# Designing a nanobody against the pyocin activator PrtN

A protein surface that mixes charged and aromatic side chains poses two chemical problems at once. Its rings favor nonpolar cover, while its charges need water or a polar partner. Our target, the pyocin activator protein PrtN, offers such a site: arginines on a helix and a strand, beside a loop carrying tryptophan, phenylalanine and prolines.

Target sequence: MYKARFDPNYVQVAKHEAAEILGITTEELDHRRARDKHCPKGFRDWERFPPTTRFRLSDIYEYSENIMNRAQEAPTDPIVD

Starting nanobody: QVQLVESGGGLVQAGGSLRLSCAASGSISSLEAVGWYRQAPGKQRELVAVIRNGGRTLYADSVEGRSTISSDNAKNTVYLQLSSLKPEDTAVYYCNALDNLFERGEGEIDYWGQGTQVTVSS

Here is the predicted structure of the unmutated complex.
Amino acid sequence: MYKARFDPNYVQVAKHEAAEILGITTEELDHRRARDKHCPKGFRDWERFPPTTRFRLSDIYEYSENIMNRAQEAPTDPIVD
Amino acid sequence: QVQLVESGGGLVQAGGSLRLSCAASGSISSLEAVGWYRQAPGKQRELVAVIRNGGRTLYADSVEGRSTISSDNAKNTVYLQLSSLKPEDTAVYYCNALDNLFERGEGEIDYWGQGTQVTVSS
């Protein structure tokens, strides 16, 4: 498995890169940022001009895993026999 | 749901100064940031200056050293002081406010004013 060149906890990605990793549009990512409590909100990088929204790469990976895990589970009821 | 009203634009000679004001209909202390953008004829709108919640400021290179953005939280007003004005500063100046509404499920919301014309004559 190919590893990232740097530790994902310290890699920042732009919104379009985060969306690409998740396989969705930036519009869908913004929708999920507002509505899905599991979706990382990102942070505004005020050290750039103009400031842009960026994400910690490891948070995007965790969200991807969260989505995949939810897709494998039965809907709703947390007690399943 | 925040209204922004700009004032202070007008005609000024090169080398002069202007103070733009942006009055908000609600508390600016709850906003993530308030800033000024400008759009010259035939150009894309560009960020001029922004002041963040907490008071930190950021300036475009083209106005750094000759502009100051500041806030008066009691008046819910943000100011942009421009000095040493150049014909290149001629544009419509827009106030923008960024509101962080993630806890309400609404995400980030931008509010915009109607704009105020600044014209710098040579």

All structures and changes in binding here are predictions, not measurements. Residues are numbered sequentially along each chain, not by an antibody scheme. Each mutant is made from and compared with the parent sequence, meaning the best design so far. Substitutions are always in the binder.

## Leu98Phe

Leu98, in the binder's CDR3 loop, rests against target Arg44. With phenylalanine there, computed binding is about unchanged, and the parent stays.

The ring reaches target Trp46 as well as Arg44, and the binder shifts. Its framework Tyr37 gains a hydrogen bond to the Trp46 backbone, while its Leu47 leaves target Phe49 and Pro50. Gains and losses may cancel.

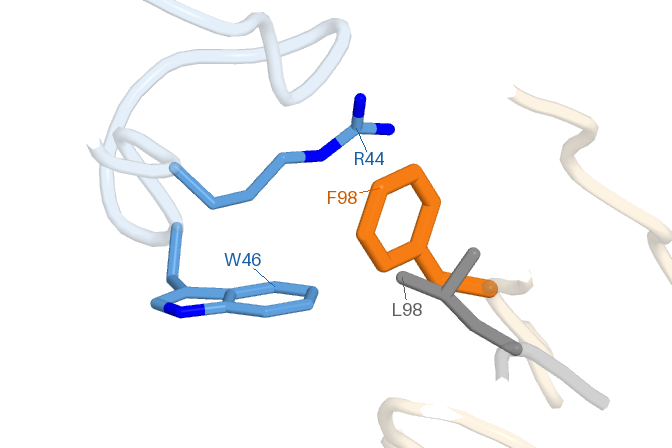
Leu98Phe beside target Arg44 and Trp46, with the old side chain gray, the new one orange and target residues blue, as in all the close-ups. Dashes in these pictures mark polar contacts in a single prediction; the description keeps to bonds found in a majority of the models.

## Glu108Met

Glu108 of CDR3 forms salt bridges with target Arg33 and Arg44. The methionine mutant is a far poorer predicted binder and is dropped.

No reliable pose emerges. Methionine has comparable reach but no charge, so the likely cause is the loss of a carboxylate that pairs with both arginines.

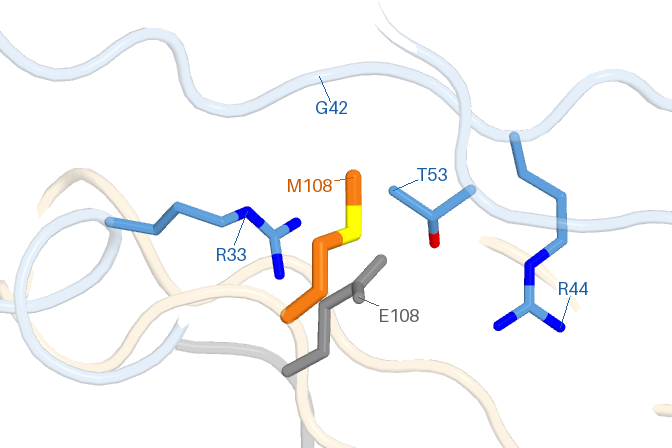
Glu108Met with target Arg33, Gly42, Arg44 and Thr53.

## Arg52Lys + Gly105Leu

Arg52 in CDR2 lies against target Trp46, and Gly105 in CDR3 makes a backbone hydrogen bond to target Arg35. This pair underperforms in silico and is not kept.

Lys52 still meets Trp46, but Leu105 gives up the hydrogen bond and only grazes Arg44. In the shifted pose, binder Glu108 loses its salt bridges. That plausibly explains the decline, though neither substitution can be singled out.

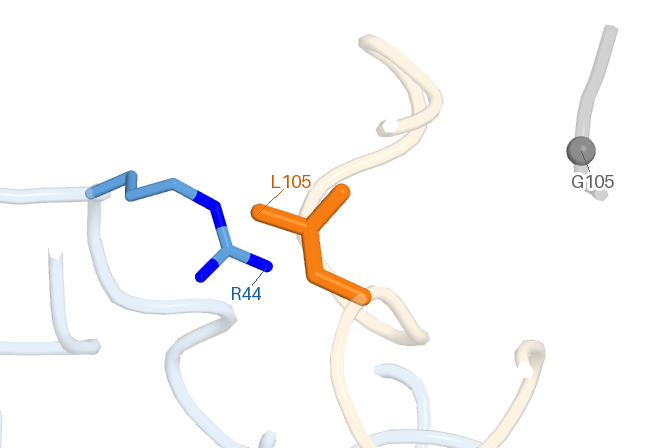
Gly105Leu near target Arg44, with the old binder overlaid on the new pose.

## Leu98Arg + Gly105Tyr

These substitutions replace the leucine against target Arg44 and the glycine bonded to target Arg35. Computed binding holds level, so the parent remains.

Arg98 packs against Arg44 despite their like charges, and binder Glu32 gains a salt bridge to Arg44 that may offset the repulsion. Tyr105 lacks the hydrogen bond and merely brushes target Ala34, Arg35 and Lys37.

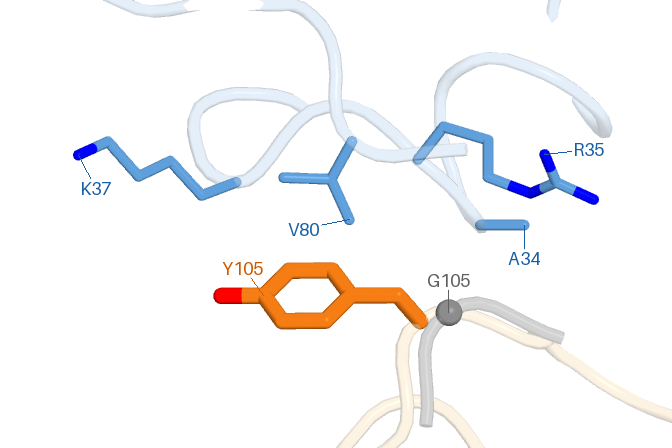
Gly105Tyr with target Ala34, Arg35, Lys37 and Val80.

## Glu32Arg

Glu32 in CDR1 touches target Trp46. Reversing its charge gives neither a better nor a poorer predicted binder, and the parent is retained.

Arg32 sits near the like charge of target Arg33. The pose shifts, bringing in binder Tyr37 and Arg45 while binder Leu47 and Leu58 leave target Phe49. The new framework contacts may compensate.

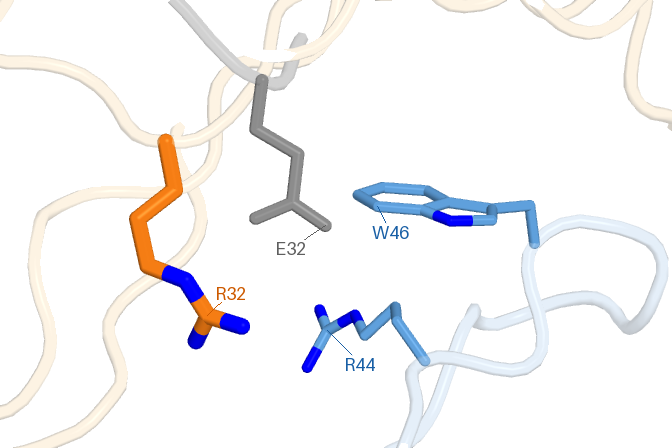
Glu32Arg with target Arg44 and Trp46.

## Leu98Ile + Glu108Asp

Leu98 contacts target Arg44, while Glu108 pairs with both Arg44 and Arg33. With isoleucine and aspartate in their places, computed binding goes down and the mutant is set aside.

The pose is too uncertain to interpret. Aspartate keeps the charge on a shorter arm, and isoleucine branches closer to the backbone; either could matter.

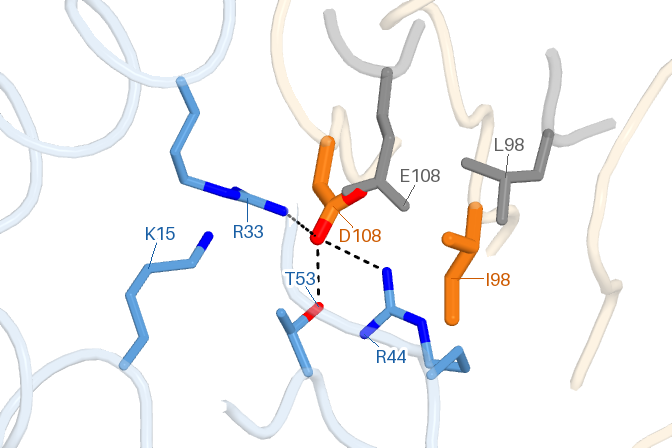
Leu98Ile + Glu108Asp with target Lys15, Arg33, Arg44 and Thr53.

## Asp99Leu + Leu101Asn

Neither Asp99 nor Leu101 in CDR3 has a consistent contact with the target. The mutant performs much like the parent in silico and does not replace it.

The new residues also lack consistent contacts, which may explain the tolerance. The binder does adopt a different pose, so even positions away from the target can alter a prediction.

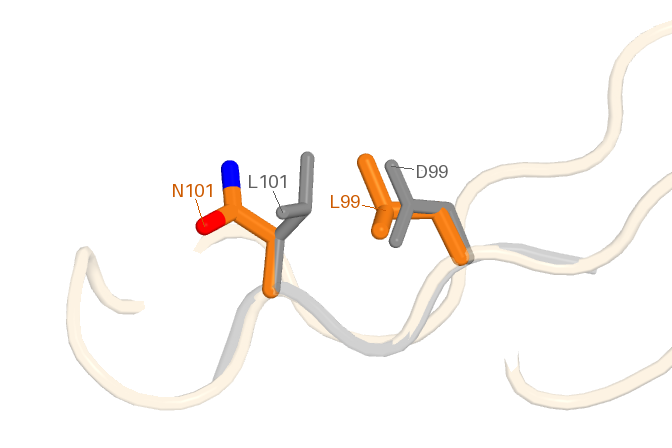
Asp99Leu + Leu101Asn, with the old binder overlaid on the new pose and no target residue near enough to draw.

## Leu98Ile

Here the leucine against target Arg44 becomes isoleucine on its own. The result is a poorer predicted binder, and leucine stays.

Again there is no dependable pose. Since phenylalanine and arginine are tolerated here, branching at the beta carbon is a more plausible problem than size. This substitution could account for the decline of Leu98Ile + Glu108Asp, leaving the effect of aspartate unknown.

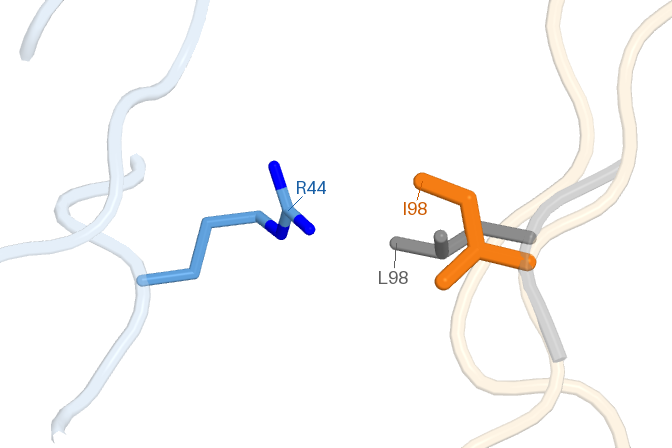
Leu98Ile beside target Arg44.

## Phe102Leu + Gly107Asp

In CDR3, Phe102 lies across target Arg33, Ala34 and Lys41, while Gly107 just skims Ala34. The modelled interface deteriorates, and the pair is discarded.

Leu102 keeps Arg33 and Ala34 but misses Lys41, and Asp107 approaches target Asp30. The binder shifts, pulling its Leu47 off target Phe49 and Pro50. Repulsion between the aspartates is a reasonable suspect, although it is not tested alone.

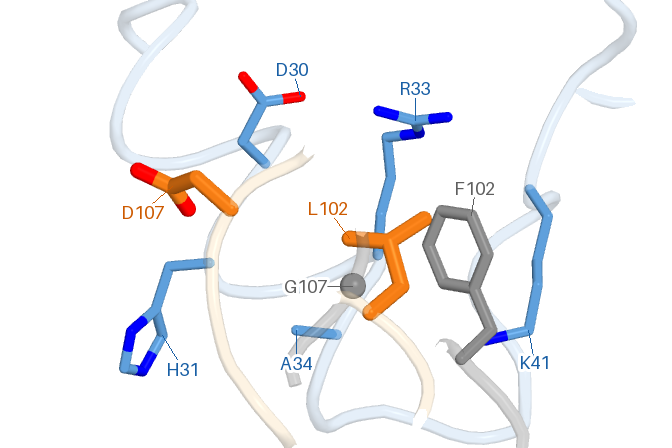
Phe102Leu + Gly107Asp with target Asp30, His31, Arg33, Ala34 and Lys41.

## Arg52Lys + Glu106Phe

Arg52 leans on target Trp46, and Glu106 of CDR3 has only a glancing contact with target Ala34. Computed binding shows no clear change, and the parent stands.

The pose differs, yet Lys52 still meets Trp46, while Phe106 scarcely reaches target Asp30. Lysine appears tolerable at 52, which casts suspicion on leucine in Arg52Lys + Gly105Leu.

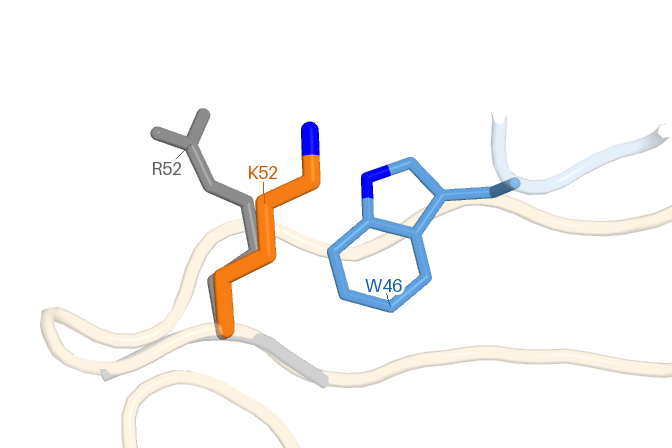
Arg52Lys beside target Trp46, with the old binder overlaid on the new pose.

## Glu103Ser

Glu103 in CDR3 has no persistent partner on the target. Serine leaves the modelled interface about as good as before and is not adopted.

It finds no persistent partner either. Compare Glu108: an acid seems to matter when it is placed to pair with a base, rather than simply for its charge.

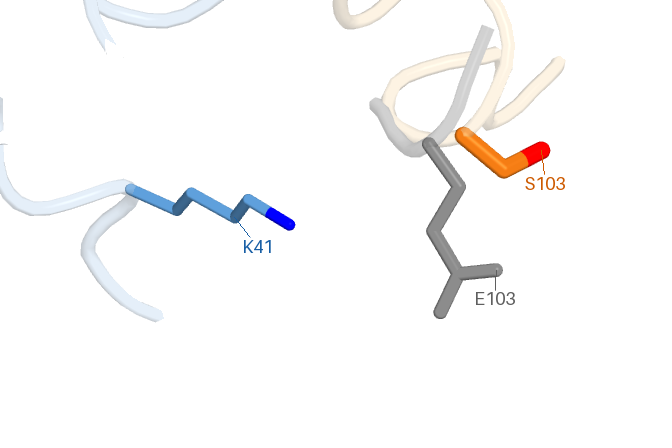
Glu103Ser near target Lys41.

## Val50Gln + Arg52Phe

Both Val50 and Arg52 of CDR2 press against target Trp46. The double mutant underperforms in silico, so the parent is unchanged.

Gln50 and Phe52 still touch Trp46, but the binder shifts as it does with Glu32Arg, engaging its Tyr37 and disengaging its Leu47. Because that shift also occurs without a penalty, the contacts do not explain this result.

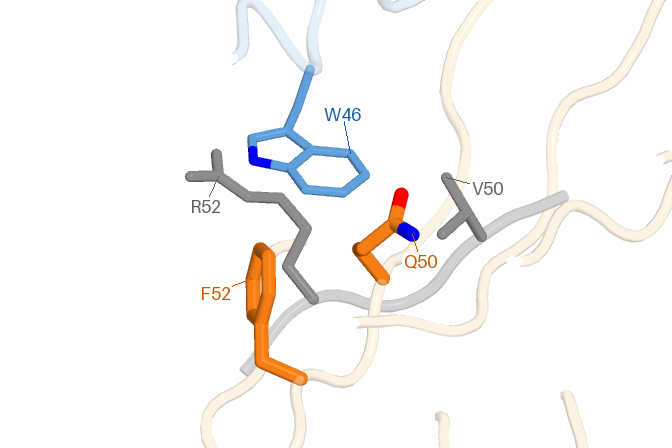
Val50Gln + Arg52Phe beside target Trp46.

## Ala33Tyr

Ala33 in the binder's CDR1 touches target Trp46 with its methyl group. With tyrosine, computed binding goes up, and this mutant becomes the parent sequence.

Tyr33 contacts both Trp46 and Arg44. Neighboring binder Glu32 leaves Trp46 to form a salt bridge with Arg44, while binder Leu98 loses its packing there. An aromatic ring suits both an indole and a flat guanidinium group, so the gain probably comes from broader packing together with the new ion pair.

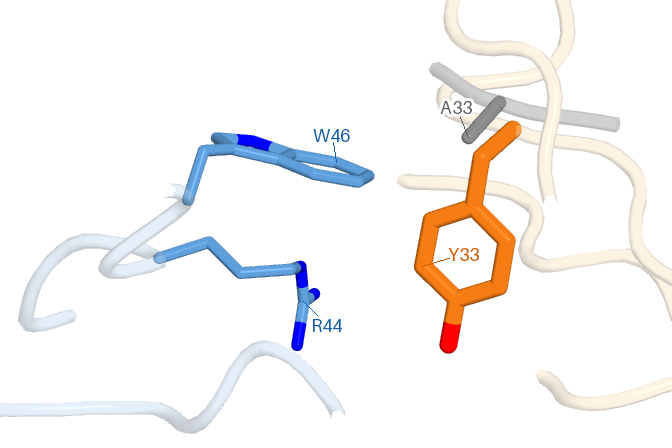
Ala33Tyr with target Arg44 and Trp46.

## Arg52Asn + Phe102Leu

In the Tyr33 parent, Arg52 contacts target Trp46, and Phe102 contacts target Arg33 and Lys41. This mutant outperforms it in silico, and both substitutions are carried forward.

Asn52 stays against Trp46, while Leu102 covers Arg33, Ala34 and Lys41. Binder Arg56 gains a hydrogen bond to the Trp46 backbone and a salt bridge with target Glu47, and binder Val50 reaches target Pro51. A shorter residue at 52 may let CDR2 settle closer, but the credit cannot be divided, and Phe102Leu also appears in an earlier, poorer mutant.

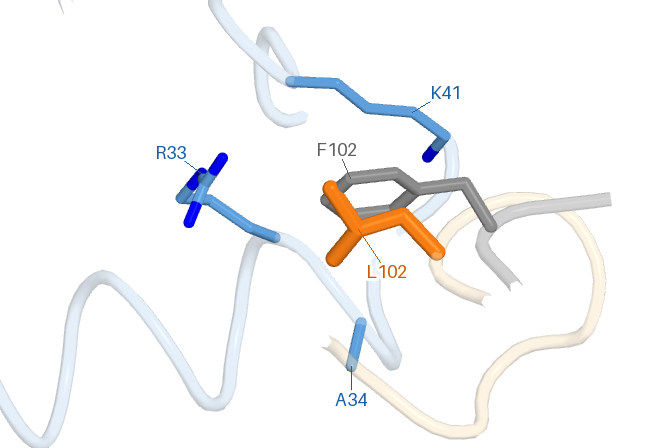
Phe102Leu with target Arg33, Ala34 and Lys41.

## Gly105Tyr

Gly105 still makes its backbone hydrogen bond to target Arg35. Tyrosine leaves computed binding roughly where it was, so glycine is kept.

Tyr105 exchanges that bond for packing against target Lys37, and binder Leu102 loses target Ala34. The trade looks even, suggesting that the hydrogen bond is replaceable.

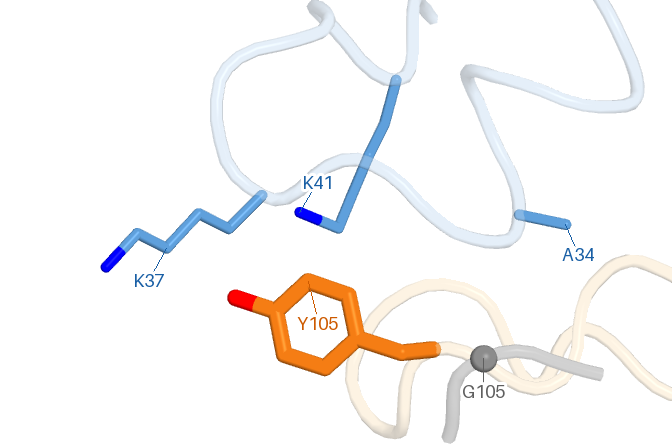
Gly105Tyr with target Ala34, Lys37 and Lys41.

## Leu98Phe

In the current parent, Leu98 makes only slight contact with target Arg44. The phenylalanine mutant is a poorer predicted binder and is left behind.

Phe98 does pack against Arg44, so the contacts alone do not explain the decline. The same substitution is neutral in the starting design; perhaps binder Tyr33 now occupies space that the ring would need.

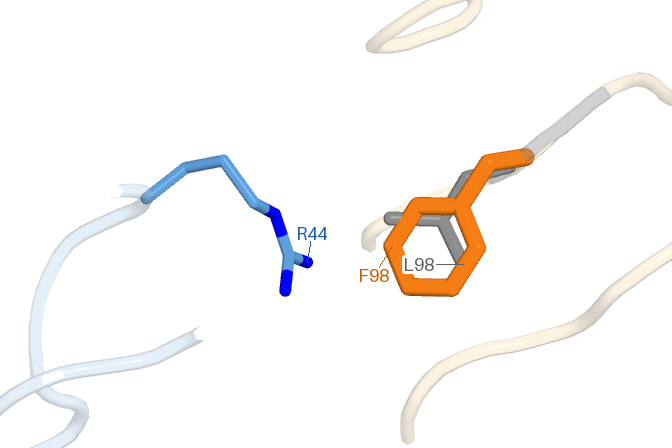
Leu98Phe beside target Arg44.

## What this target wants

The best design is Ala33Tyr + Arg52Asn + Phe102Leu. It is a far better predicted binder than the start, although its modelled interface carries only moderate confidence.

Final sequence: QVQLVESGGGLVQAGGSLRLSCAASGSISSLEYVGWYRQAPGKQRELVAVINNGGRTLYADSVEGRSTISSDNAKNTVYLQLSSLKPEDTAVYYCNALDNLLERGEGEIDYWGQGTQVTVSS

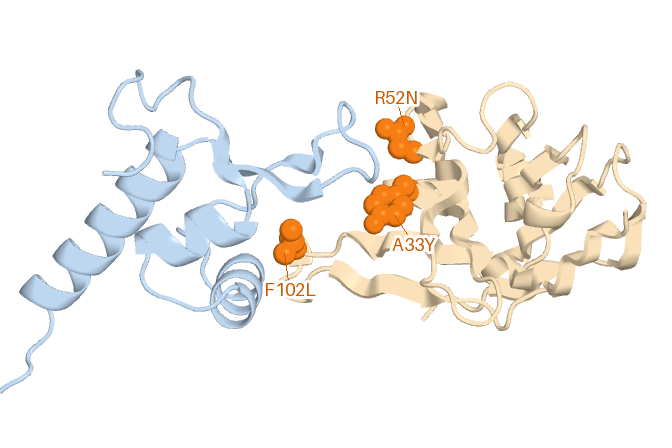
The whole final complex, with the target pale blue, the binder pale orange and side chains that differ from the start shown as orange spheres.

At the target's arginines, the predictions favor well-placed acids: binder Glu108 pairs with Arg33 and Arg44, and binder Glu32 joins it at Arg44. They also favor an aromatic residue at binder position 33, spanning target Arg44 and Trp46.

The target's Trp46, Phe49, Pro50 and Pro51 are covered by mostly small or aliphatic binder residues: Leu47, Val50, Asn52, Leu58 and Ala60. Binder Arg56 supplies a positive partner for target Glu47, and binder Leu102 offers nonpolar packing to target Arg33, Ala34 and Lys41. The benefit of Asn52 and Leu102 is seen only as a pair.

Above all, the predictions disfavor replacing the binder's Glu108 with an uncharged residue such as methionine. They also disfavor isoleucine at 98, and phenylalanine there in the improved design. More tentatively, since each is tested only within a pair, they argue against leucine at 105, an acid at 107 near target Asp30, and Gln50 combined with Phe52.